# An antibody Fv against the helical face of a MIT domain

The binder covered a helical surface on a MIT domain-containing protein from Xylariales. This surface offered a cluster of acidic side chains, several arginines and glutamines, and a few small hydrophobic patches.

Target sequence: MLATALAKANTAVQLDNTHSYTFARKYYQESCVLLSQLVNRASNEADREKLRAIRQTYLHRIEQLGDLLEAES

Starting Fv: VH: QVQLQQSGPRLVRPSQTLSLTCAISGDSVSSSGDIWSWIRQSPSRGLEWLGRTYYNSRWRNEYAVSVKSRITVNPDTSRNQFTLQLNSVTPEDTALYYCARTGEDYGNPAFDYWGQGTLVTVSS VL: QSALTQPASVSGSPGQSITISCTGTSSDVGRSLPVTWYQQHPDKAPKVLLYYYSLRPSGVSSRFSGSKSGNTASLTISGLQAEDQADYHCSSSASRRRYVFGGGTKLTVL

Predicted structure:
Amino acid sequence: MLATALAKANTAVQLDNTHSYTFARKYYQESCVLLSQLVNRASNEADREKLRAIRQTYLHRIEQLGDLLEAES
Amino acid sequence: QVQLQQSGPRLVRPSQTLSLTCAISGDSVSSSGDIWSWIRQSPSRGLEWLGRTYYNSRWRNEYAVSVKSRITVNPDTSRNQFTLQLNSVTPEDTALYYCARTGEDYGNPAFDYWGQGTLVTVSS
Amino acid sequence: QSALTQPASVSGSPGQSITISCTGTSSDVGRSLPVTWYQQHPDKAPKVLLYYYSLRPSGVSSRFSGSKSGNTASLTISGLQAEDQADYHCSSSASRRRYVFGGGTKLTVL
Repeated sequence: MLATALAKANTAVQLDNTHSYTFARKYYQESCVLLSQLVNRASNEADREKLRAIRQTYLHRIEQLGDLLEAES
Repeated sequence: QVQLQQSGPRLVRPSQTLSLTCAISGDSVSSSGDIWSWIRQSPSRGLEWLGRTYYNSRWRNEYAVSVKSRITVNPDTSRNQFTLQLNSVTPEDTALYYCARTGEDYGNPAFDYWGQGTLVTVSS
Repeated sequence: QSALTQPASVSGSPGQSITISCTGTSSDVGRSLPVTWYQQHPDKAPKVLLYYYSLRPSGVSSRFSGSKSGNTASLTISGLQAEDQADYHCSSSASRRRYVFGGGTKLTVL
């Protein structure tokens, strides 16, 4: 599950860097869903906090991309 | 366990300001990643998101276009609550008002905790 | 314009399966923007039922399932029970300033 979440995030970053914002947002969102499942399954608080911090970064970018895409209409 | 407890008047006259309060327990209004929203529900409009407040490096707000000119949502860290002010109300603002949290636990913006609701009637 | 369109009402008998649709546009559901489903019993606040089209929070029965095809998200309730009688809302978030709810579907269990 973690490897899949990281692969989706890496794909999202590559798409983001090439201005493919619709697809970047999709892959960020899919990564965040998996990260949330990993947070729920984590055995200690330190791992949960690391996973939450990573997820928060992508959730913030998803909202920024939403604003960018809405402006492009 | 997060709980949201609403308070405020149920009757407001046209042209006045609607003010509601949402008290938070089990979480902090300033907690990183948590977003605090007001949502209303009426038979004619269904559920309608109004606006939100949250802390991310600073306090931030976003408001729905339909109410942006009349709405303010403020946090109160000392009382661990947030408020709604909606100015210049008309009978079209009659609705059941909810406060809600947007949680990150599901990997998308979802309203995972809601207040009990406050039915506000705007009438002469 | 990104209204989410739901049927106003749906009915079924205990034990049947029913499906509630939530139709958006090519710019939201068609681009896989997250869809959340809420269940709302009379005089109660909505509760998250499904997130990201089909994922169940802890404590939600596997009788509730979801899918997406084209511009339409679907909620399916199998093995219908009396307590499933409620309103069902879909939602999507397009940006920081635009959260959209469907008009809601009243499910009656006969």

Binder residues carry the prefix H: (heavy chain) or L: (light chain), and unprefixed residues belong to the target. Numbering is sequential along each chain, rather than by an antibody scheme. Every structure and every verdict on binding came from computational prediction, not measurement. Each step made one mutation in the best design so far and was compared with it.

## 1. L:Arg98 to Tyr

L:Arg98, in CDR-L3, formed a salt bridge with Glu70. Tyrosine was predicted to destabilize the complex severely and was not kept. The variant had no reliable binding pose, probably because a neutral ring could not replace the charge pair.

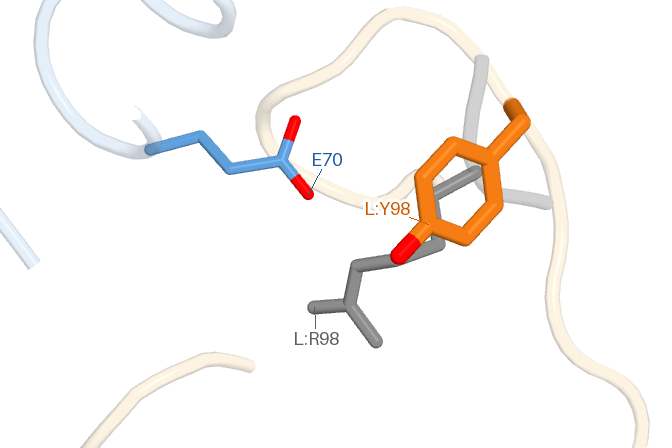
L:Arg98 (gray) to Tyr (orange), overlaid on the earlier pose beside target Glu70 (blue). Each close-up shows one of several predicted models, with close polar atoms joined by dashes; the discussion ignores those that don't recur across predictions.

## 2. L:Arg96 to Lys

L:Arg96, also in CDR-L3, lay against Glu63, Gln64 and Asp67, holding Asp67 by a salt bridge and a backbone hydrogen bond. With lysine, the modelled interaction got far weaker, and no dependable pose emerged. Charge alone seemed insufficient: arginine's broad guanidinium group offers more packing surface and more hydrogen bond donors.

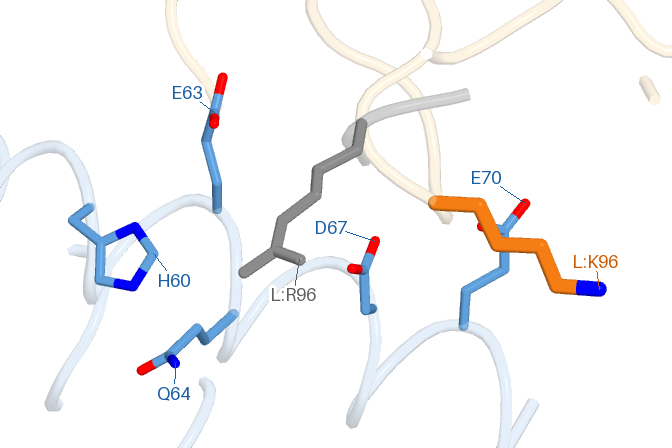
L:Arg96 to Lys on the earlier pose, with Glu63, Gln64 and Asp67.

## 3. L:Tyr99 to Ile

L:Tyr99 in CDR-L3 had no persistent target contact. Isoleucine left predicted stability about the same, so tyrosine stayed. The new residue also had no lasting partner. Elsewhere, L:Tyr51 gained a hydrogen bond to Asn40, L:Tyr52 met Cys32 and L:Leu55 met Gln37, without evident net benefit.

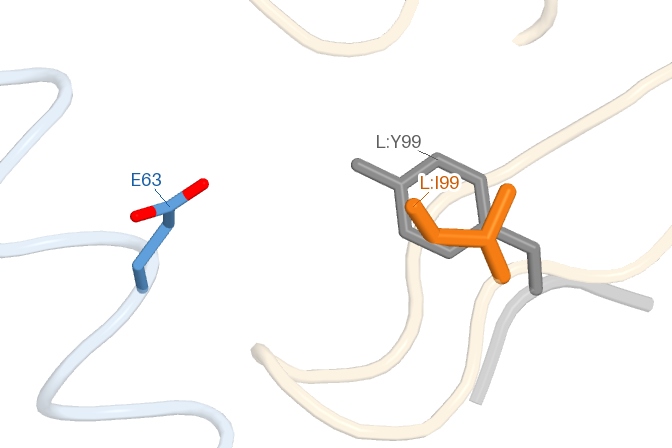
L:Tyr99 to Ile, shown with Glu63.

## 4. L:Arg96 to Tyr

Tyrosine replaced L:Arg96, the salt bridge partner of Asp67. This was predicted to destabilize the complex greatly, and the binder could not be placed with confidence. A flat ring apparently could not reproduce arginine's combination of shape and charge.

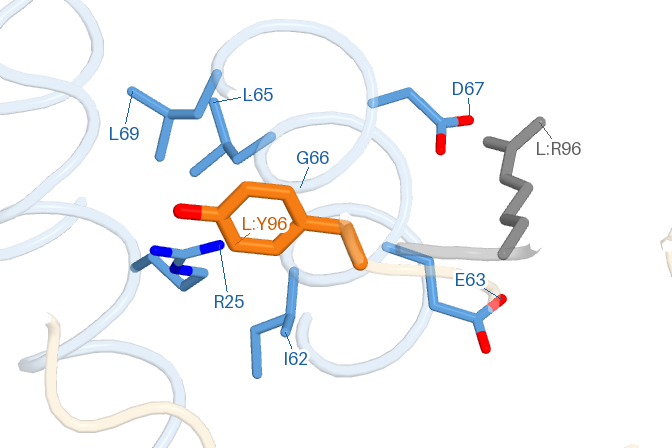
L:Arg96 to Tyr on the earlier pose, with Arg25, Glu63 and Asp67.

## 5. L:Tyr52 to Asp

L:Tyr52 in CDR-L2 rested against Gln29 and Val33. Aspartate made the modelled interaction much weaker and left the pose uncertain. A short, charged side chain was probably a poor cover for hydrophobic Val33.

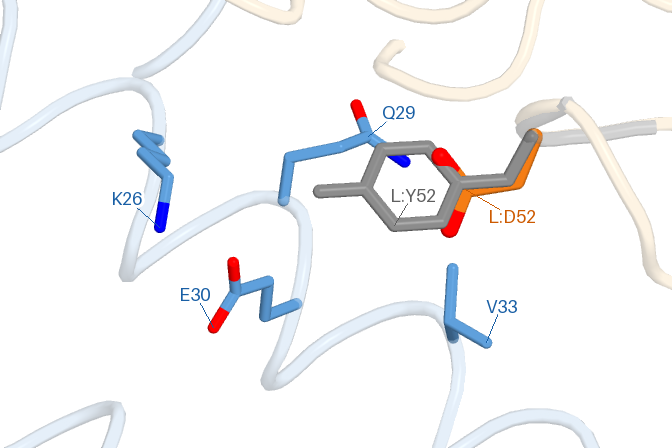
L:Tyr52 to Asp on the earlier pose, with Gln29, Glu30 and Val33.

## 6. H:Tyr106 to Arg

H:Tyr106 in CDR-H3 only grazed Ser36. A large destabilization was predicted for arginine, with no trustworthy pose. The faint original contact did not explain this, although repulsion from the target's Arg55 was one possibility.

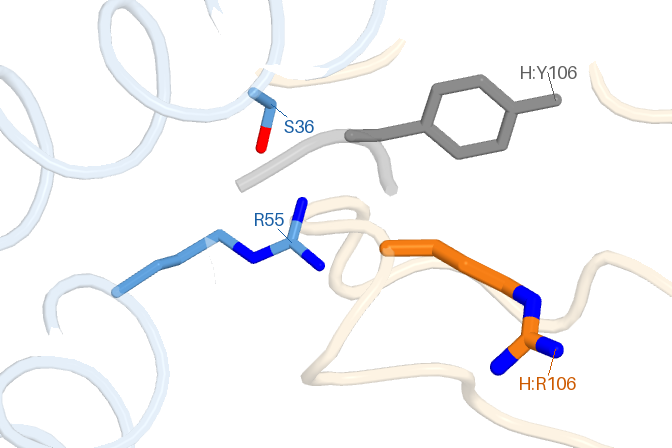
H:Tyr106 to Arg on the earlier pose, with Ser36 and Arg55.

## 7. L:Ser93 to Phe

L:Ser93 in CDR-L3 made no regular contact with the target. The modelled interaction got far weaker with phenylalanine, and the pose became unreliable. No direct contact accounted for the loss; the bulky ring may have distorted the loop.

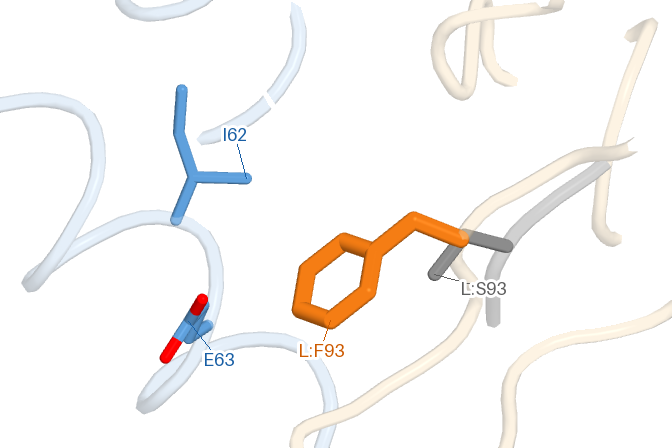
L:Ser93 to Phe, shown with Ile62 and Glu63.

## 8. H:Arg52 to Tyr

H:Arg52 in CDR-H2 formed a salt bridge with Glu63. Changing it to tyrosine was predicted to destabilize the complex sharply. No clear binding arrangement remained, suggesting that this charge pair also helped anchor the Fv on the acidic cluster.

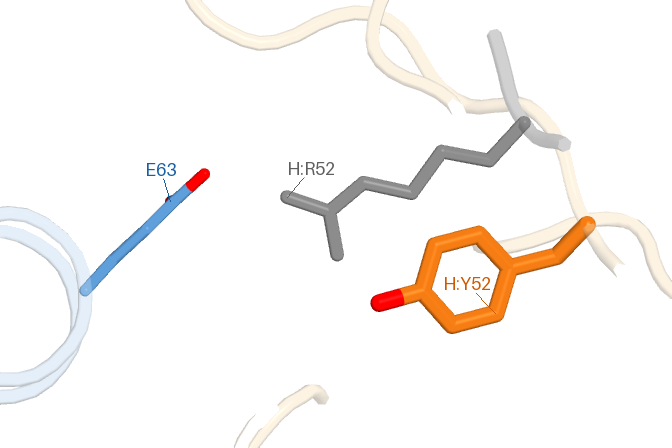
H:Arg52 to Tyr, shown with Glu63.

## 9. L:Arg96 to Thr

L:Arg96, which spanned Glu63, Gln64 and Asp67, became threonine. The modelled interaction got much weaker, leaving the starting Fv as the best design so far. The pose was unresolved, plausibly because threonine lacked both the reach and the charge of arginine.

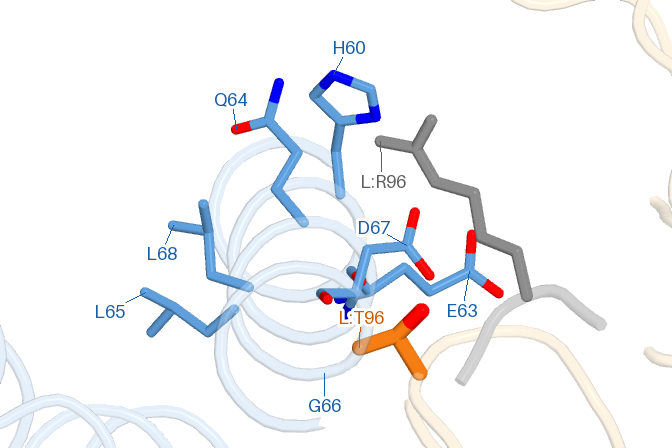
L:Arg96 to Thr on the earlier pose, with Glu63, Gln64 and Asp67.

## 10. H:Asn56 to His

H:Asn56 in CDR-H2 just brushed His60. Histidine was predicted to stabilize the complex and was carried forward. It packed against both Gln56 and His60, so the larger, still polar ring probably filled space that asparagine had left open.

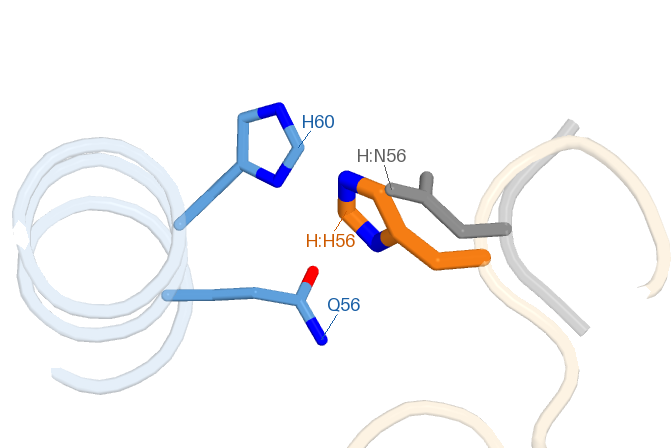
H:Asn56 to His, shown with Gln56 and His60.

## 11. H:Glu104 to Gln

H:Glu104 in CDR-H3 now held Arg55 through a salt bridge and a backbone hydrogen bond, hydrogen-bonded to Gln56, and lay against Gln56 and Leu59. With glutamine the modelled interaction got weaker, so glutamate stayed.

Of those contacts, only the backbone bond survived. The H:Gly107 backbone bond to Gln29 and a salt bridge from L:Arg96 to Glu63 also disappeared, while L:Ser95 gained packing with Asp67. Since the two side chains are similar in size, the lost charge was the likely cause.

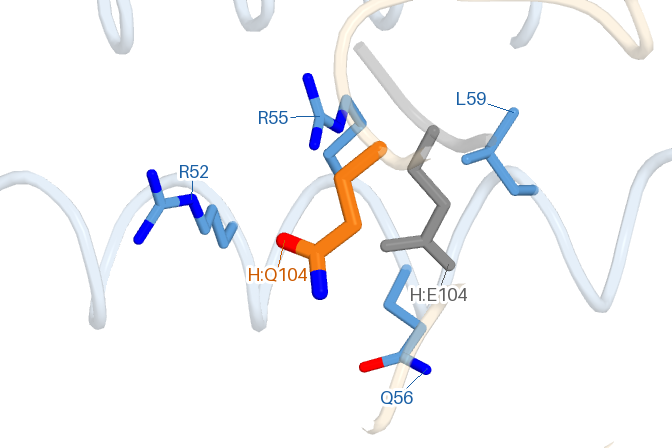
H:Glu104 to Gln, shown with target Arg52, Arg55, Gln56 and Leu59.

## 12. L:Pro34 to Ser

L:Pro34 in CDR-L1 sat against Gln29. Serine was predicted to destabilize the complex heavily and gave no credible pose. Proline may have supplied both a compact packing surface and a restraint on the loop.

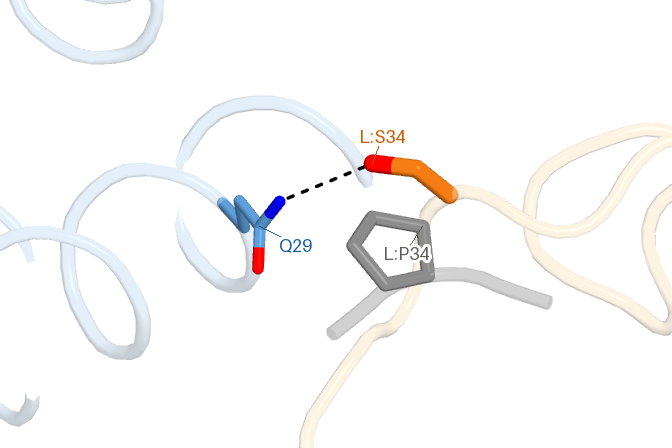
L:Pro34 to Ser, shown with Gln29.

## 13. H:Tyr106 to Leu

H:Tyr106 now lightly touched Val33 and Ser36. The modelled interaction was essentially unchanged by leucine, which was not adopted. It made the same marginal contacts. Together with step 6, this suggested that the position tolerated an uncharged, hydrophobic side chain without needing a ring.

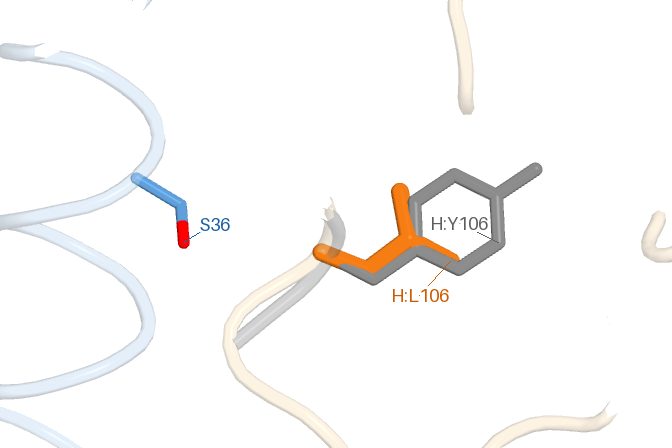
H:Tyr106 to Leu, shown with Ser36.

## 14. H:Pro109 to Tyr

H:Pro109 in CDR-H3 scarcely reached Gln29. The modelled interaction got stronger with tyrosine, which joined H:His56 in the best design so far.

Tyrosine packed against Gln29 and hydrogen-bonded to it, a plausible source of the gain. Other contacts shifted too: H:Asp105 gained a salt bridge with Arg55, H:Glu104 packed against Arg55, and L:Leu55 met Val33. Meanwhile, H:Glu104 lost its Leu59 contact and its backbone bond to Arg55, and H:Gly107 lost its backbone bond to Gln29.

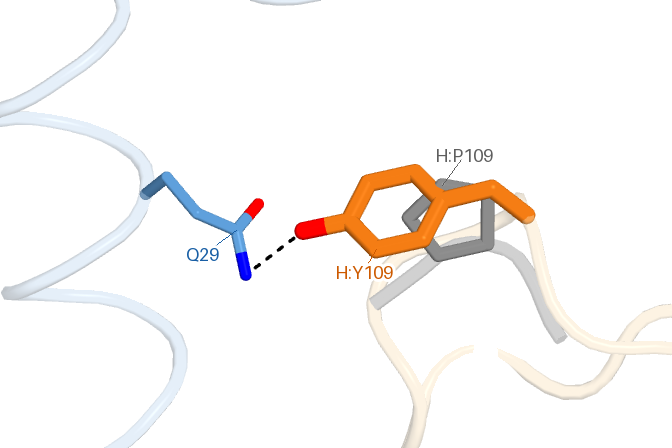
H:Pro109 to Tyr, shown with Gln29.

## 15. L:Ser95 to Lys

L:Ser95 in CDR-L3 nestled against Asp67 and Glu70 and hydrogen-bonded to the latter. Lysine was predicted to destabilize the complex greatly and was dropped.

It retained only packing with Glu70. Packing was also lost between L:Arg96 and Glu63, L:Leu33 and Arg25, and H:Glu104 and Arg55, although L:Arg97 gained a salt bridge with Glu63 and H:Glu104 regained Leu59. Even beside acidic residues, a small side chain's fit seemed to matter more than added positive charge.

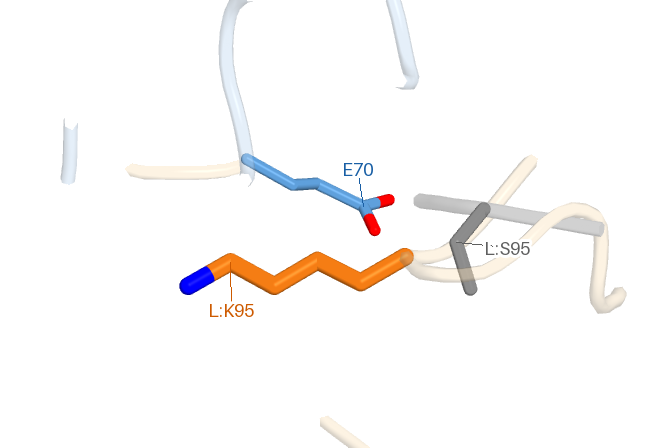
L:Ser95 to Lys beside Glu70, with the earlier binder overlaid on the new pose.

## 16. L:Ala94 to Pro

L:Ala94 in CDR-L3 made glancing contact with Arg25 and Gly66. Proline was predicted to stabilize the complex and was kept. It only skimmed Gly66, Asp67 and Glu70, while L:Arg31 gained a backbone hydrogen bond to Arg25. Its own contacts explained little; it may have stiffened the loop in a suitable shape.

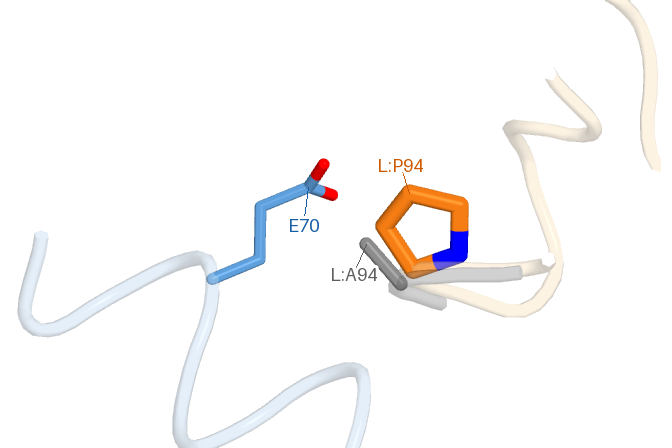
L:Ala94 to Pro, shown with Glu70.

## 17. L:Ser95 to Gln

Glutamine replaced L:Ser95, which still touched Asp67 and hydrogen-bonded to Glu70. The modelled interaction got far weaker, so serine remained. No convincing pose was found. As with lysine, the longer side chain probably did not fit.

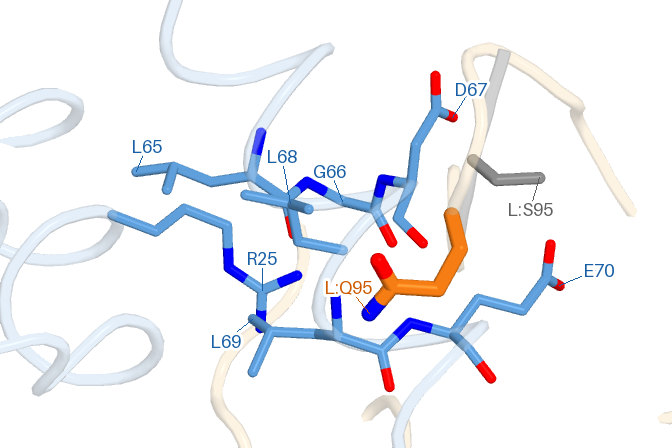
L:Ser95 to Gln on the earlier pose, with Arg25, Asp67 and Glu70.

## What the target wanted from a binder

The best design overall came from step 16 and combined H:Asn56 to His, H:Pro109 to Tyr and L:Ala94 to Pro. Its modelled interaction was far stronger than that of the starting Fv, and its interface was predicted with confidence.

Final Fv: VH: QVQLQQSGPRLVRPSQTLSLTCAISGDSVSSSGDIWSWIRQSPSRGLEWLGRTYYHSRWRNEYAVSVKSRITVNPDTSRNQFTLQLNSVTPEDTALYYCARTGEDYGNYAFDYWGQGTLVTVSS VL: QSALTQPASVSGSPGQSITISCTGTSSDVGRSLPVTWYQQHPDKAPKVLLYYYSLRPSGVSSRFSGSKSGNTASLTISGLQAEDQADYHCSSSPSRRRYVFGGGTKLTVL

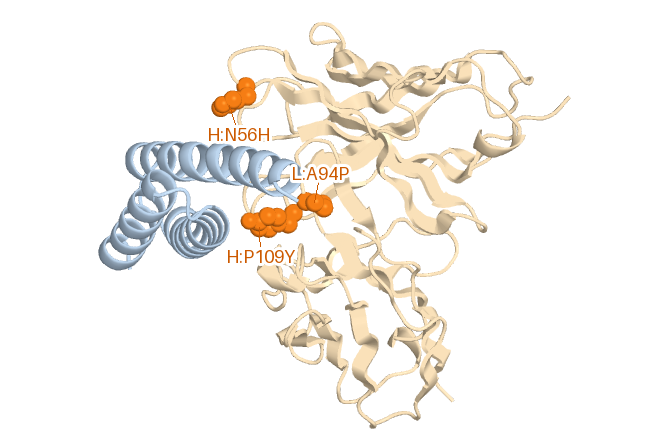
The final complex, with the target pale blue, the binder pale orange and the mutated side chains as orange spheres.

The predictions favored matched charges, with H:Arg52, L:Arg96 and L:Arg98 facing Glu63, Asp67 and Glu70, and acidic H:Glu104 facing the target's Arg52 and Arg55. H:Asp105 also paired with Arg55 but was never varied.

Against the less charged surface they favored rings: L:Tyr52 over Gln29 and Val33, L:Pro34 and H:Tyr109 at Gln29, and H:His56 at His60. Within CDR-L3 they preferred compact residues at L:Ser93, L:Pro94 and L:Ser95. H:Tyr106 tolerated leucine, and L:Tyr99 tolerated isoleucine.

The predictions argued against removing the charge pairs, substituting even lysine for L:Arg96, replacing L:Tyr52 or L:Pro34 with small polar residues, putting arginine at H:Tyr106, or crowding L:Ser93 and L:Ser95 with large side chains.